Engineer: The surface to cover on Oscillibacter Cas4, a CRISPR-associated protein, includes several helices and the C-terminal tail. Our minibinder has three helices.

Target: MPNSSVDPDPLPLSWLTQYGYCPRRCALLALERVWSENEFTAAGRAQHQRVHTARVERRGENISLFELPVFSRALGVSGLCDCVEAAQSPDGIHLPYGDGRYRLYPVEYKHGIVRDEVEYHIQLCAQAMCLEEQFGGTISAGAIFFIDAHRRDEVALTSELRKATADTAKAVALLVARQLLPQAKYSAKCRKCSMQDECAPKLKHSSAAYCQTMWNTVLEEDIL

Starting binder: GKEGERYIERLIKRNKRLIRMLKIGIRNTKSKELKKHARKVIKLHEKAVKLREKALKEGTYSEKKFQRKLIKLAKKLRKEQKKAKKALAAQ

Modelled complex:
């Protein structure tokens, strides 16, 4: 293999979820992280990191993998799968966690109210595409498990969802590379968004108006 | 007391929020002069966070020595804010 030391670092898979929720929120979070990394690189890299190893649970011939690290060079992302169910199947793929052939089924856990949100589907599909790249095979479906409601909703990983997921990964990469700040679109979701103060989503004016308001605010605030 | 601690914690949260907003502003301007002074404003807010966090841990947030240190930081902040505002108007 040629040396790939120039490959870009993968983006957090969770940023696809953030972009699906709101492109401007994703951009604000990405910009803040990049600046923080430049200021605190030595301290952040020196912190003790725990090794994340998937937890394996067995039920008969089937296994479940919890907190499984995943990545995709095609999507340019890395992250964790909450749960991957692996059922034995003659046409499945090999795994290092068992002796048989398995068909994989990713399950993403969510707290809170049951919601059929596109960002959950994109997250799940991205996880499946990572698993396919790492282990082979094709994953046709996964599920969202709503812990508080004890409810499991299946999501078909259609060609349309796969395209939307790839497009989202590309859009996030472009946001980061070009430092884009999409226009604010106010909706009910903004009431609970942790970035609301920085975003000012009720301002209907241009990005220039937002920047002027933000600068006026931050440069008039005192420490006292 | 608990009221004093919550007040200092609220001020720390405000400092941290202002730092985030300043960082976003720096990424969205091409003015070297505005970036220069905004970075200094960030550093002063960061110093205020460190002072307040130490004062919470040690229980010293009501002492005149702590308050004097904050007043010195506030004077430096106002100077840099004036320079940043001038750069903002000039861009």
């Amino acid at each position: 293999m040629p040396n790939s030391s120039v490959d870009p670092d993968p983006l957090p898979l969770s940023w696809l979820t953030q972009y699906g929720y709101c492109p401007r929120r994703c951009a604000l979070l990405a910009l803040e992280r990049v600046w923080s990394e430049n200021e605190f690189t030595a301290a952040g890299r020196a912190q003790h990191q725990r090794v994340h190893t998937a937890r394996v649970e067995r039920r008969g011939e089937n296994i479940s993998l919890f907190e499984l690290p995943v990545f995709s060079r095609a999507l340019g992302v890395s992250g964790l799968c909450d749960c991957v169910e692996a059922a034995q199947s003659p046409d499945g793929i090999h795994l290092p966690y068992g002796d048989g052939r398995y068909r994989l089924y990713p399950v993403e856990y969510k707290h809170g109210i049951v919601r059929d949100e596109v960002e959950y589907h994109i997250q799940l599909c991205a996880q499946a595409m990572c698993l396919e790249e790492q282990f082979g095979g094709t994953i046709s479906a996964g599920a969202i498990f709503f812990i508080d409601a004890h409810r499991r909703d299946e999501v078909a990983l259609t060609s349309e969802l796969r395209k939307a997921t790839a497009d989202t990964a590309k859009a996030v990469a472009l946001l980061v590379a070009r430092q884009l700040l999409p226009q604010a679109k106010y909706s009910a979701k903004c009431r609970k968004c942790s970035m609301q103060d920085e975003c000012a989503p009720k301002l209907k004016h241009s990005s220039a108006a937002y920047c002027q308001t933000m600068w006026n605010t931050v440069l008039e605030e005192d420490i006292l | 007391g608990k009221e004093g601690e919550r007040y200092i914690e609220r001020l720390i949260k405000r400092n941290k929020r202002l730092i985030r907003m300043l960082k976003i502003g720096i990424r969205n301007t091409k003015s070297k002069e505005l970036k220069k002074h905004a970075r200094k404003v960030i550093k002063l807010h960061e110093k205020a966070v460190k002072l307040r966090e130490k004062a919470l841990k040690e229980g010293t947030y009501s002492e005149k020595k702590f308050q004097r240190k904050l007043i010195k930081l506030a004077k430096k902040l106002r100077k840099e804010q004036k320079k940043a505002k001038k750069a903002l108007a000039a861009q």

Analyst: All structures and binding effects here are computed and would need experimental confirmation. Changes are always in the binder, and the residues they contact belong to the target.

Engineer: Is Arg14→Lys, in helix 1, bad news for binding?

Analyst: No, the prediction is neutral. Neither version has a reliable placement on the target to interpret, so the starting design stays.

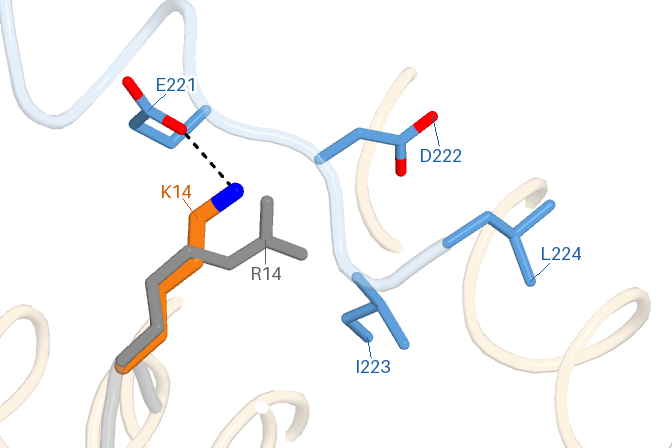
Arg14→Lys near target Glu221 to Leu224, with the old side chain gray, the new orange and the target blue. Dashes in these pictures mark polar contacts in a single prediction; some don't hold up in repeat predictions, and the text doesn't count them.

Engineer: Does Leu44→Tyr/Leu77→Asn leave the target bound more firmly?

Analyst: Yes, more firmly in the model, and both carry forward. A defined pose appears, with Asn77 in helix 3 against the tail's Ile223 and Tyr44 in helix 2 grazing it. Either change could be responsible.

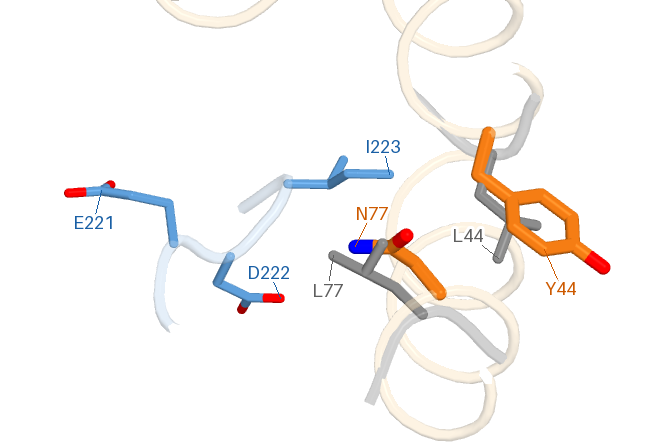
Leu44→Tyr/Leu77→Asn beside target Glu221, Asp222 and Ile223.

Engineer: Would Arg39→Lys/His45→Glu/Ala48→Leu, in helix 2, disrupt binding?

Analyst: Yes, predicted binding is disrupted and the pose becomes uncertain. His45 and Ala48 lie against target Ile223, while Arg39 brushes Trp35. Charge or bulk beside Ile223 may fit poorly. We discard the set.

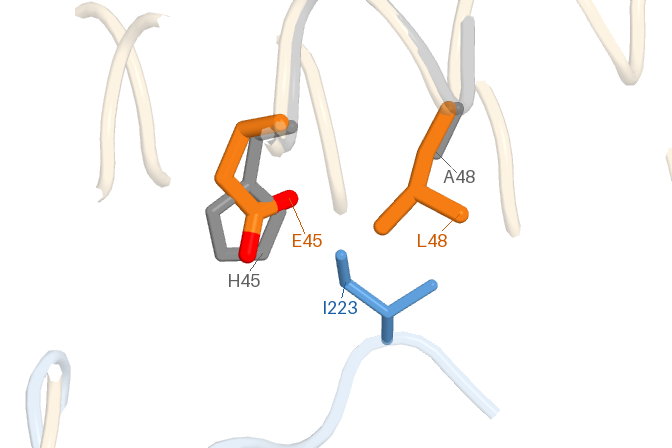
His45→Glu/Ala48→Leu near target Ile223, overlaid on the earlier pose.

Engineer: How does Arg17→His/Leu73→Phe affect the bound state?

Analyst: It is essentially unaltered in the prediction, so neither is kept. Histidine in helix 1 loses arginine's contact with target Asp197 and Glu198. Position 73 still skims Ile223, which binder Ala74 now meets, perhaps compensating.

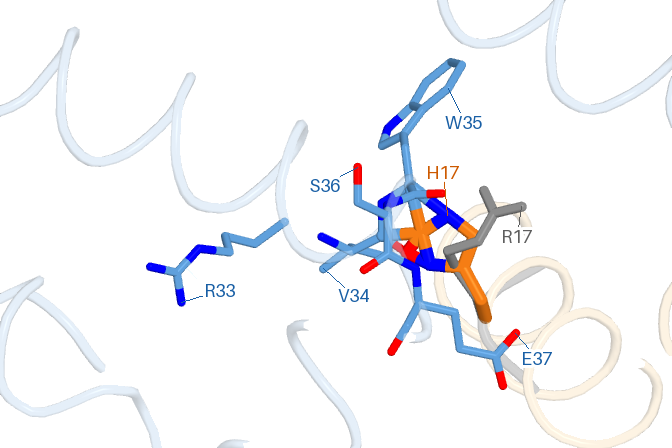
Arg17→His with target Arg33 to Glu37, the old binder overlaid on the new pose.

Engineer: Suppose we introduce Arg20→Met/Leu70→Val. What happens to binding?

Analyst: Predicted binding stays put, as does our design. Methionine gives up salt bridges to target Glu32 and Glu198 but lies against both and Leu28, while position 70 still grazes the tail. New contacts elsewhere, including binder Ile24 with Met214, may offset the loss.

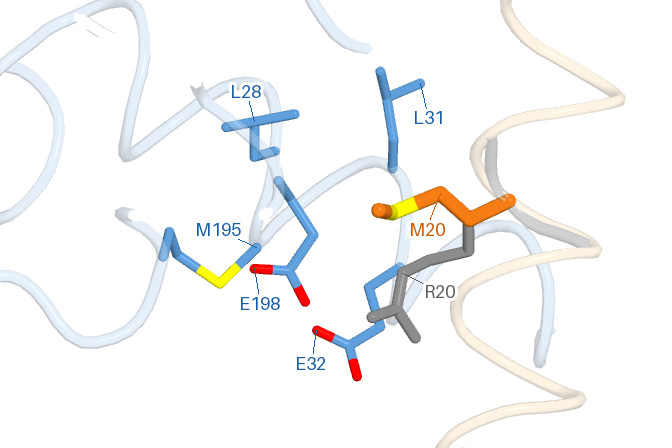
Arg20→Met near target Leu28, Glu32 and Glu198, the old binder overlaid on the new pose.

Engineer: Does Leu34→Phe/Ile42→Val/Ile71→Tyr weaken binding?

Analyst: Yes, it is predicted to, and no dependable pose remains. Leu34 rests on target Trp215 and Ile71 on Leu224, while Ile42 has no steady partner. The larger rings may crowd those sites. None is kept.

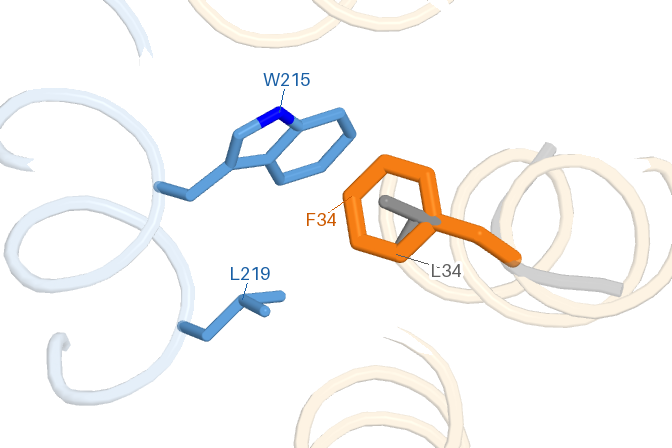
Leu34→Phe near target Trp215 and Leu219, overlaid on the earlier pose.

Engineer: Is Lys85→Arg, in helix 3, bad news?

Analyst: No, the computed effect is neutral. Both lie against target Leu219, and arginine trades a salt bridge with Glu220 for a hydrogen bond to Leu219's backbone, apparently an even exchange. Lysine stays.

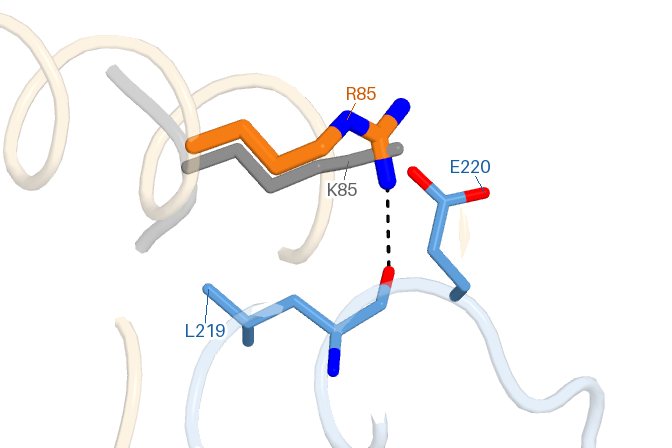
Lys85→Arg beside target Leu219 and Glu220.

Engineer: Does Lys23→Leu, in helix 1, hold the target more firmly than the best design so far?

Analyst: Yes, a firmer hold is predicted, and we keep it. Lysine meets only target Trp35, whereas leucine also reaches Leu31, probably suiting this greasy patch better. Binder Ile24 gains Tyr210, Arg27 bonds to Gln179's backbone, and Lys43 pairs with Glu39.

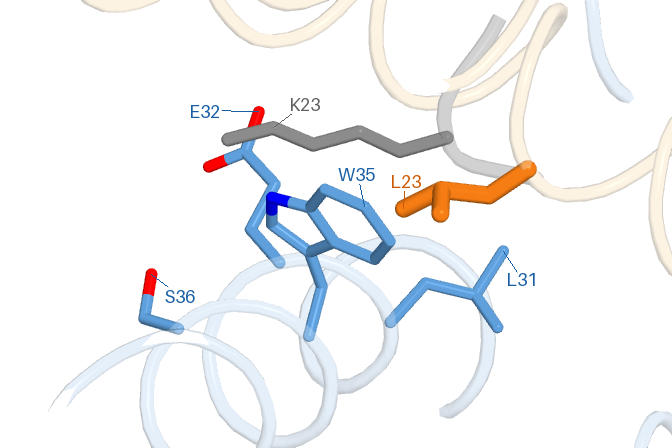
Lys23→Leu beside target Leu31 and Trp35.

Engineer: Would Leu18→Ala/Arg52→Met disrupt binding?

Analyst: Yes, severely in the prediction, leaving no trustworthy pose. Alanine lacks leucine's reach toward target Val218 and Glu221, and methionine's side chain cannot replace arginine's hydrogen bond to the Ile223 backbone. Either loss could matter, and both changes are dropped.

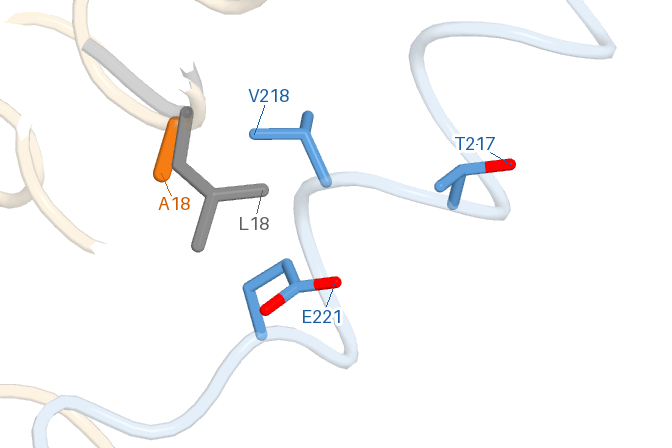
Leu18→Ala near target Thr217, Val218 and Glu221.

Engineer: What does Asn28→Asp/Val41→Gln/Gln81→Lys do to the bound state?

Analyst: It is greatly stabilised in the model, and all three carry forward. Position 28 moves from target Cys211 to Ser207. The longer Gln41 reaches Val218, where valine had no steady contact. Lys81 retains Leu219 and the Glu221 backbone bond but loses the one to Val218.

Binder Leu11, Arg14 and Asn15 also settle against Ile223 as Arg14 releases the tail's backbone. This suggests a rearranged tail, with no single change clearly responsible.

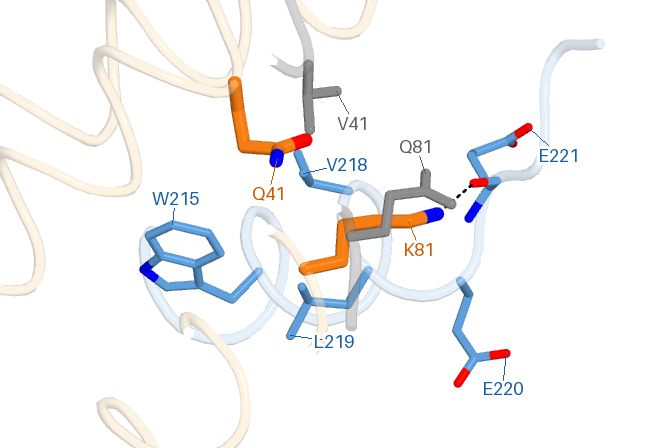
Val41→Gln/Gln81→Lys near target Val218, Leu219 and Glu221.

Engineer: What happens to binding with Leu11→Asn/Glu46→Ile/Leu88→Ala?

Analyst: Predicted binding increases, making this the best design so far. Asn11 keeps target Ile223 and adds a hydrogen bond to Leu224's backbone. Ile46, in helix 2, extends its contact from Trp35 to Ser36 and Glu39. Ala88 lets go of Trp215, though binder Leu34 picks it up.

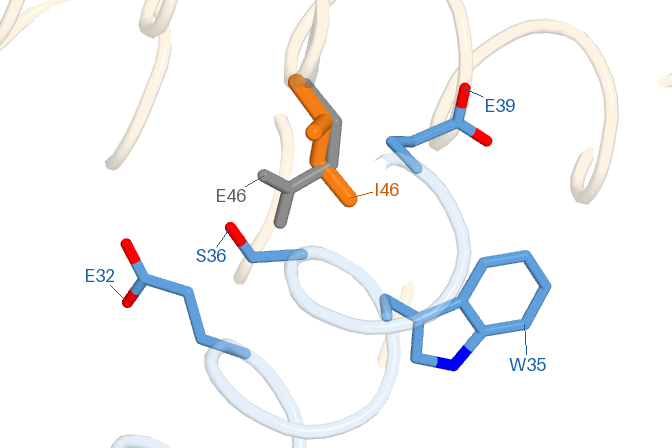
Glu46→Ile beside target Trp35, Ser36 and Glu39.

Engineer: Does the reversal alone, Ile46→Glu, weaken binding?

Analyst: Yes, sharply in the prediction, so isoleucine stays. Glutamate touches only target Ser36, and binder Lys43 also loses Trp35. This isolates Ile46 as important, probably because it covers the aromatic ring without bringing charge near Glu39.

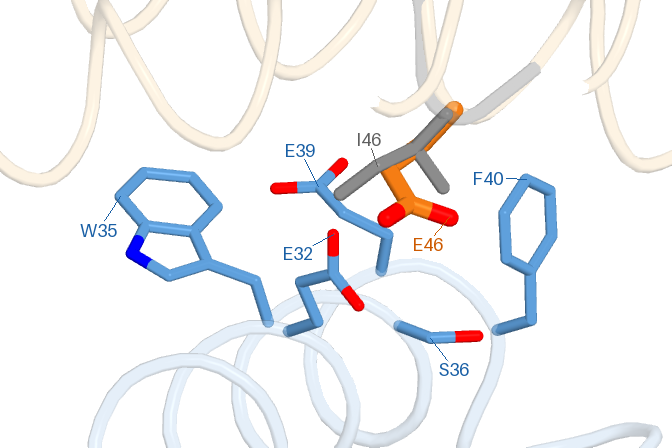
Ile46→Glu near target Trp35, Ser36 and Glu39.

Engineer: Is Leu22→Phe, in helix 1, bad news?

Analyst: Yes, modelled binding suffers, and leucine stays. Both touch target Met214 and Val218, but binder Tyr7 loses Leu224 and Met21 loses Thr213, despite a new bond from Arg52 to Leu224's backbone. The ring may nudge the helix out of place.

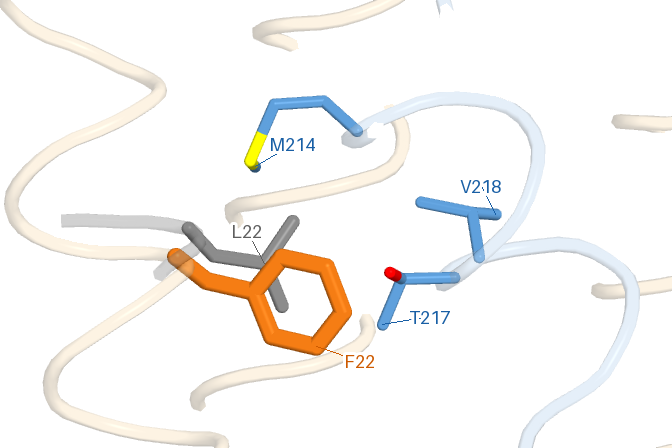
Leu22→Phe beside target Met214 and Val218.

Engineer: Does Ile19→Leu/Ile24→Val/Thr29→Asn give a firmer hold?

Analyst: No, a looser one is expected, so we drop them. The shorter Val24 keeps target Leu181 and Tyr210 but loses Leu28, while positions 19 and 29 touch only lightly either way. An underfilled hydrophobic site is plausible, though binder Tyr7, Met21 and Arg39 lose contacts too.

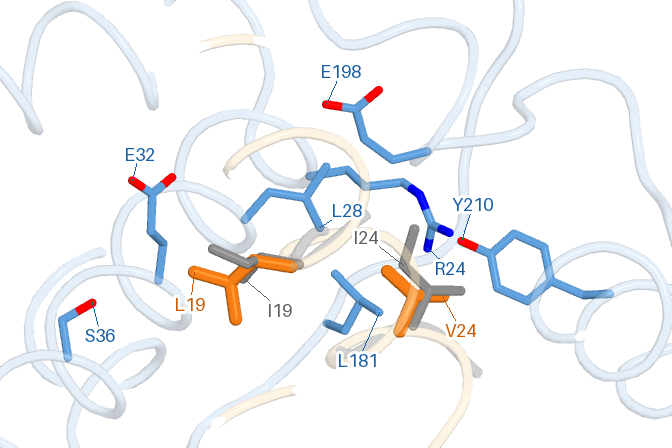
Ile19→Leu/Ile24→Val near target Leu28, Glu32, Leu181 and Tyr210.

Engineer: Would Arg14→His/Lys43→Arg disrupt binding?

Analyst: Yes, predicted binding falls, and neither is kept. His14 retains target Ile223 but loses the Glu221 salt bridge, which binder Arg17 takes up. Arg43 leaves Trp35 to pair with Glu39. The new pairings apparently fail to repay the losses.

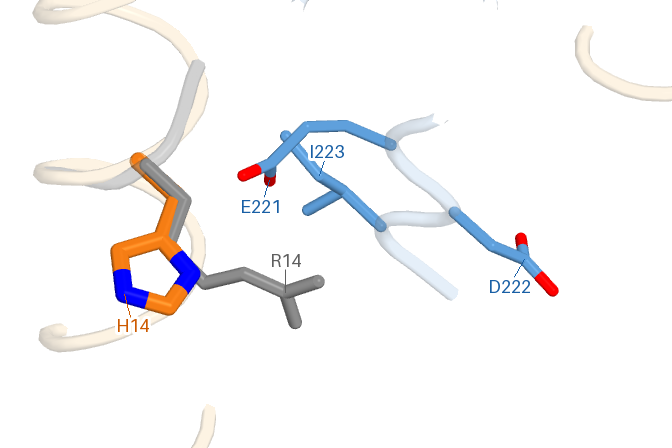
Arg14→His beside target Glu221 and Ile223.

Engineer: How does the bound state respond to Arg20→Lys/Lys81→Asn?

Analyst: It is strongly destabilised in the model, and we discard both. Arginine's broad charged head bridges target Glu32 and Glu198, whereas lysine pairs only with Glu32. The shorter Asn81 keeps Leu219 but loses the Glu221 backbone bond. Their shares of the damage are unresolved.

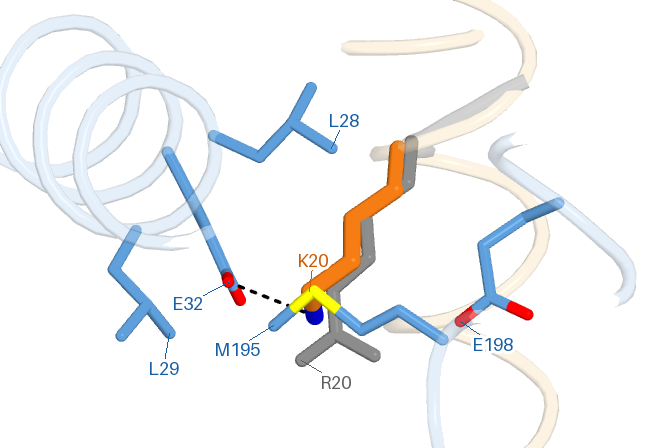
Arg20→Lys near target Glu32, Met195 and Glu198.

Engineer: And if we introduce Ile46→Lys?

Analyst: Predicted binding decreases steeply, and the pose is no longer reliable. Lysine might seem a match for target Glu39, but both charges fare badly here, suggesting that nonpolar cover for Trp35 matters more. Isoleucine stays.

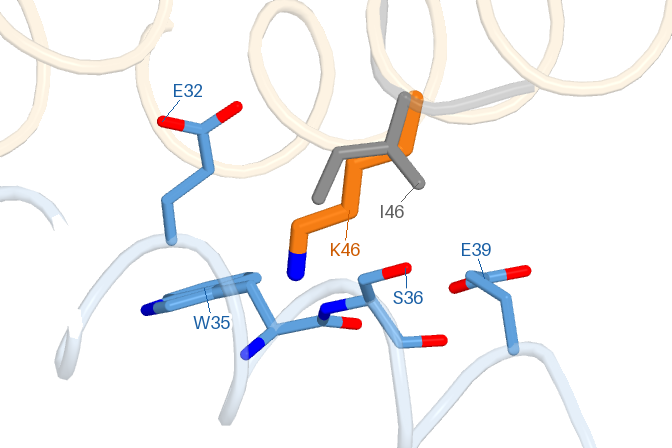
Ile46→Lys near target Trp35 and Glu39, overlaid on the earlier pose.

Engineer: Which design is best overall?

Analyst: The one completed by Leu11→Asn/Glu46→Ile/Leu88→Ala, which also carries Leu44→Tyr/Leu77→Asn, Lys23→Leu and Asn28→Asp/Val41→Gln/Gln81→Lys. Its predicted binding far exceeds the start's, with a confidently modelled interface.

Final binder: GKEGERYIERNIKRNKRLIRMLLIGIRDTKSKELKKHARKQIKYHIKAVKLREKALKEGTYSEKKFQRKLIKLAKKNRKEKKKAKKAAAAQ

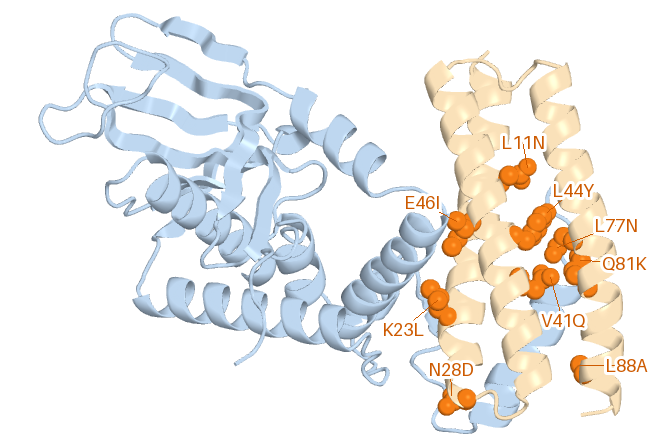
The final complex, target pale blue and binder pale orange, with side chains that differ from the start as orange spheres.

Engineer: So what does this target want from a binder?

Analyst: The predictions favor aliphatic side chains on its hydrophobic patches. The clearest cases, each changed alone, are binder Leu23 and Ile46 around target Trp35, and Leu22 against Met214 and Val218. Grouped changes also support Ile24 among Leu28, Leu181 and Tyr210, and Leu34 on Trp215.

With similar caution, they favor binder Arg20 between target Glu32 and Glu198, Arg14 at Glu221, and hydrogen-bond donors for the tail's backbone, such as Asn11, Arg52 and Lys81. Position 85 tolerates lysine or arginine.

They argue against charge at binder positions 23 and 46, phenylalanine at 22 and, less certainly, shorter side chains at 18, 24 and 81.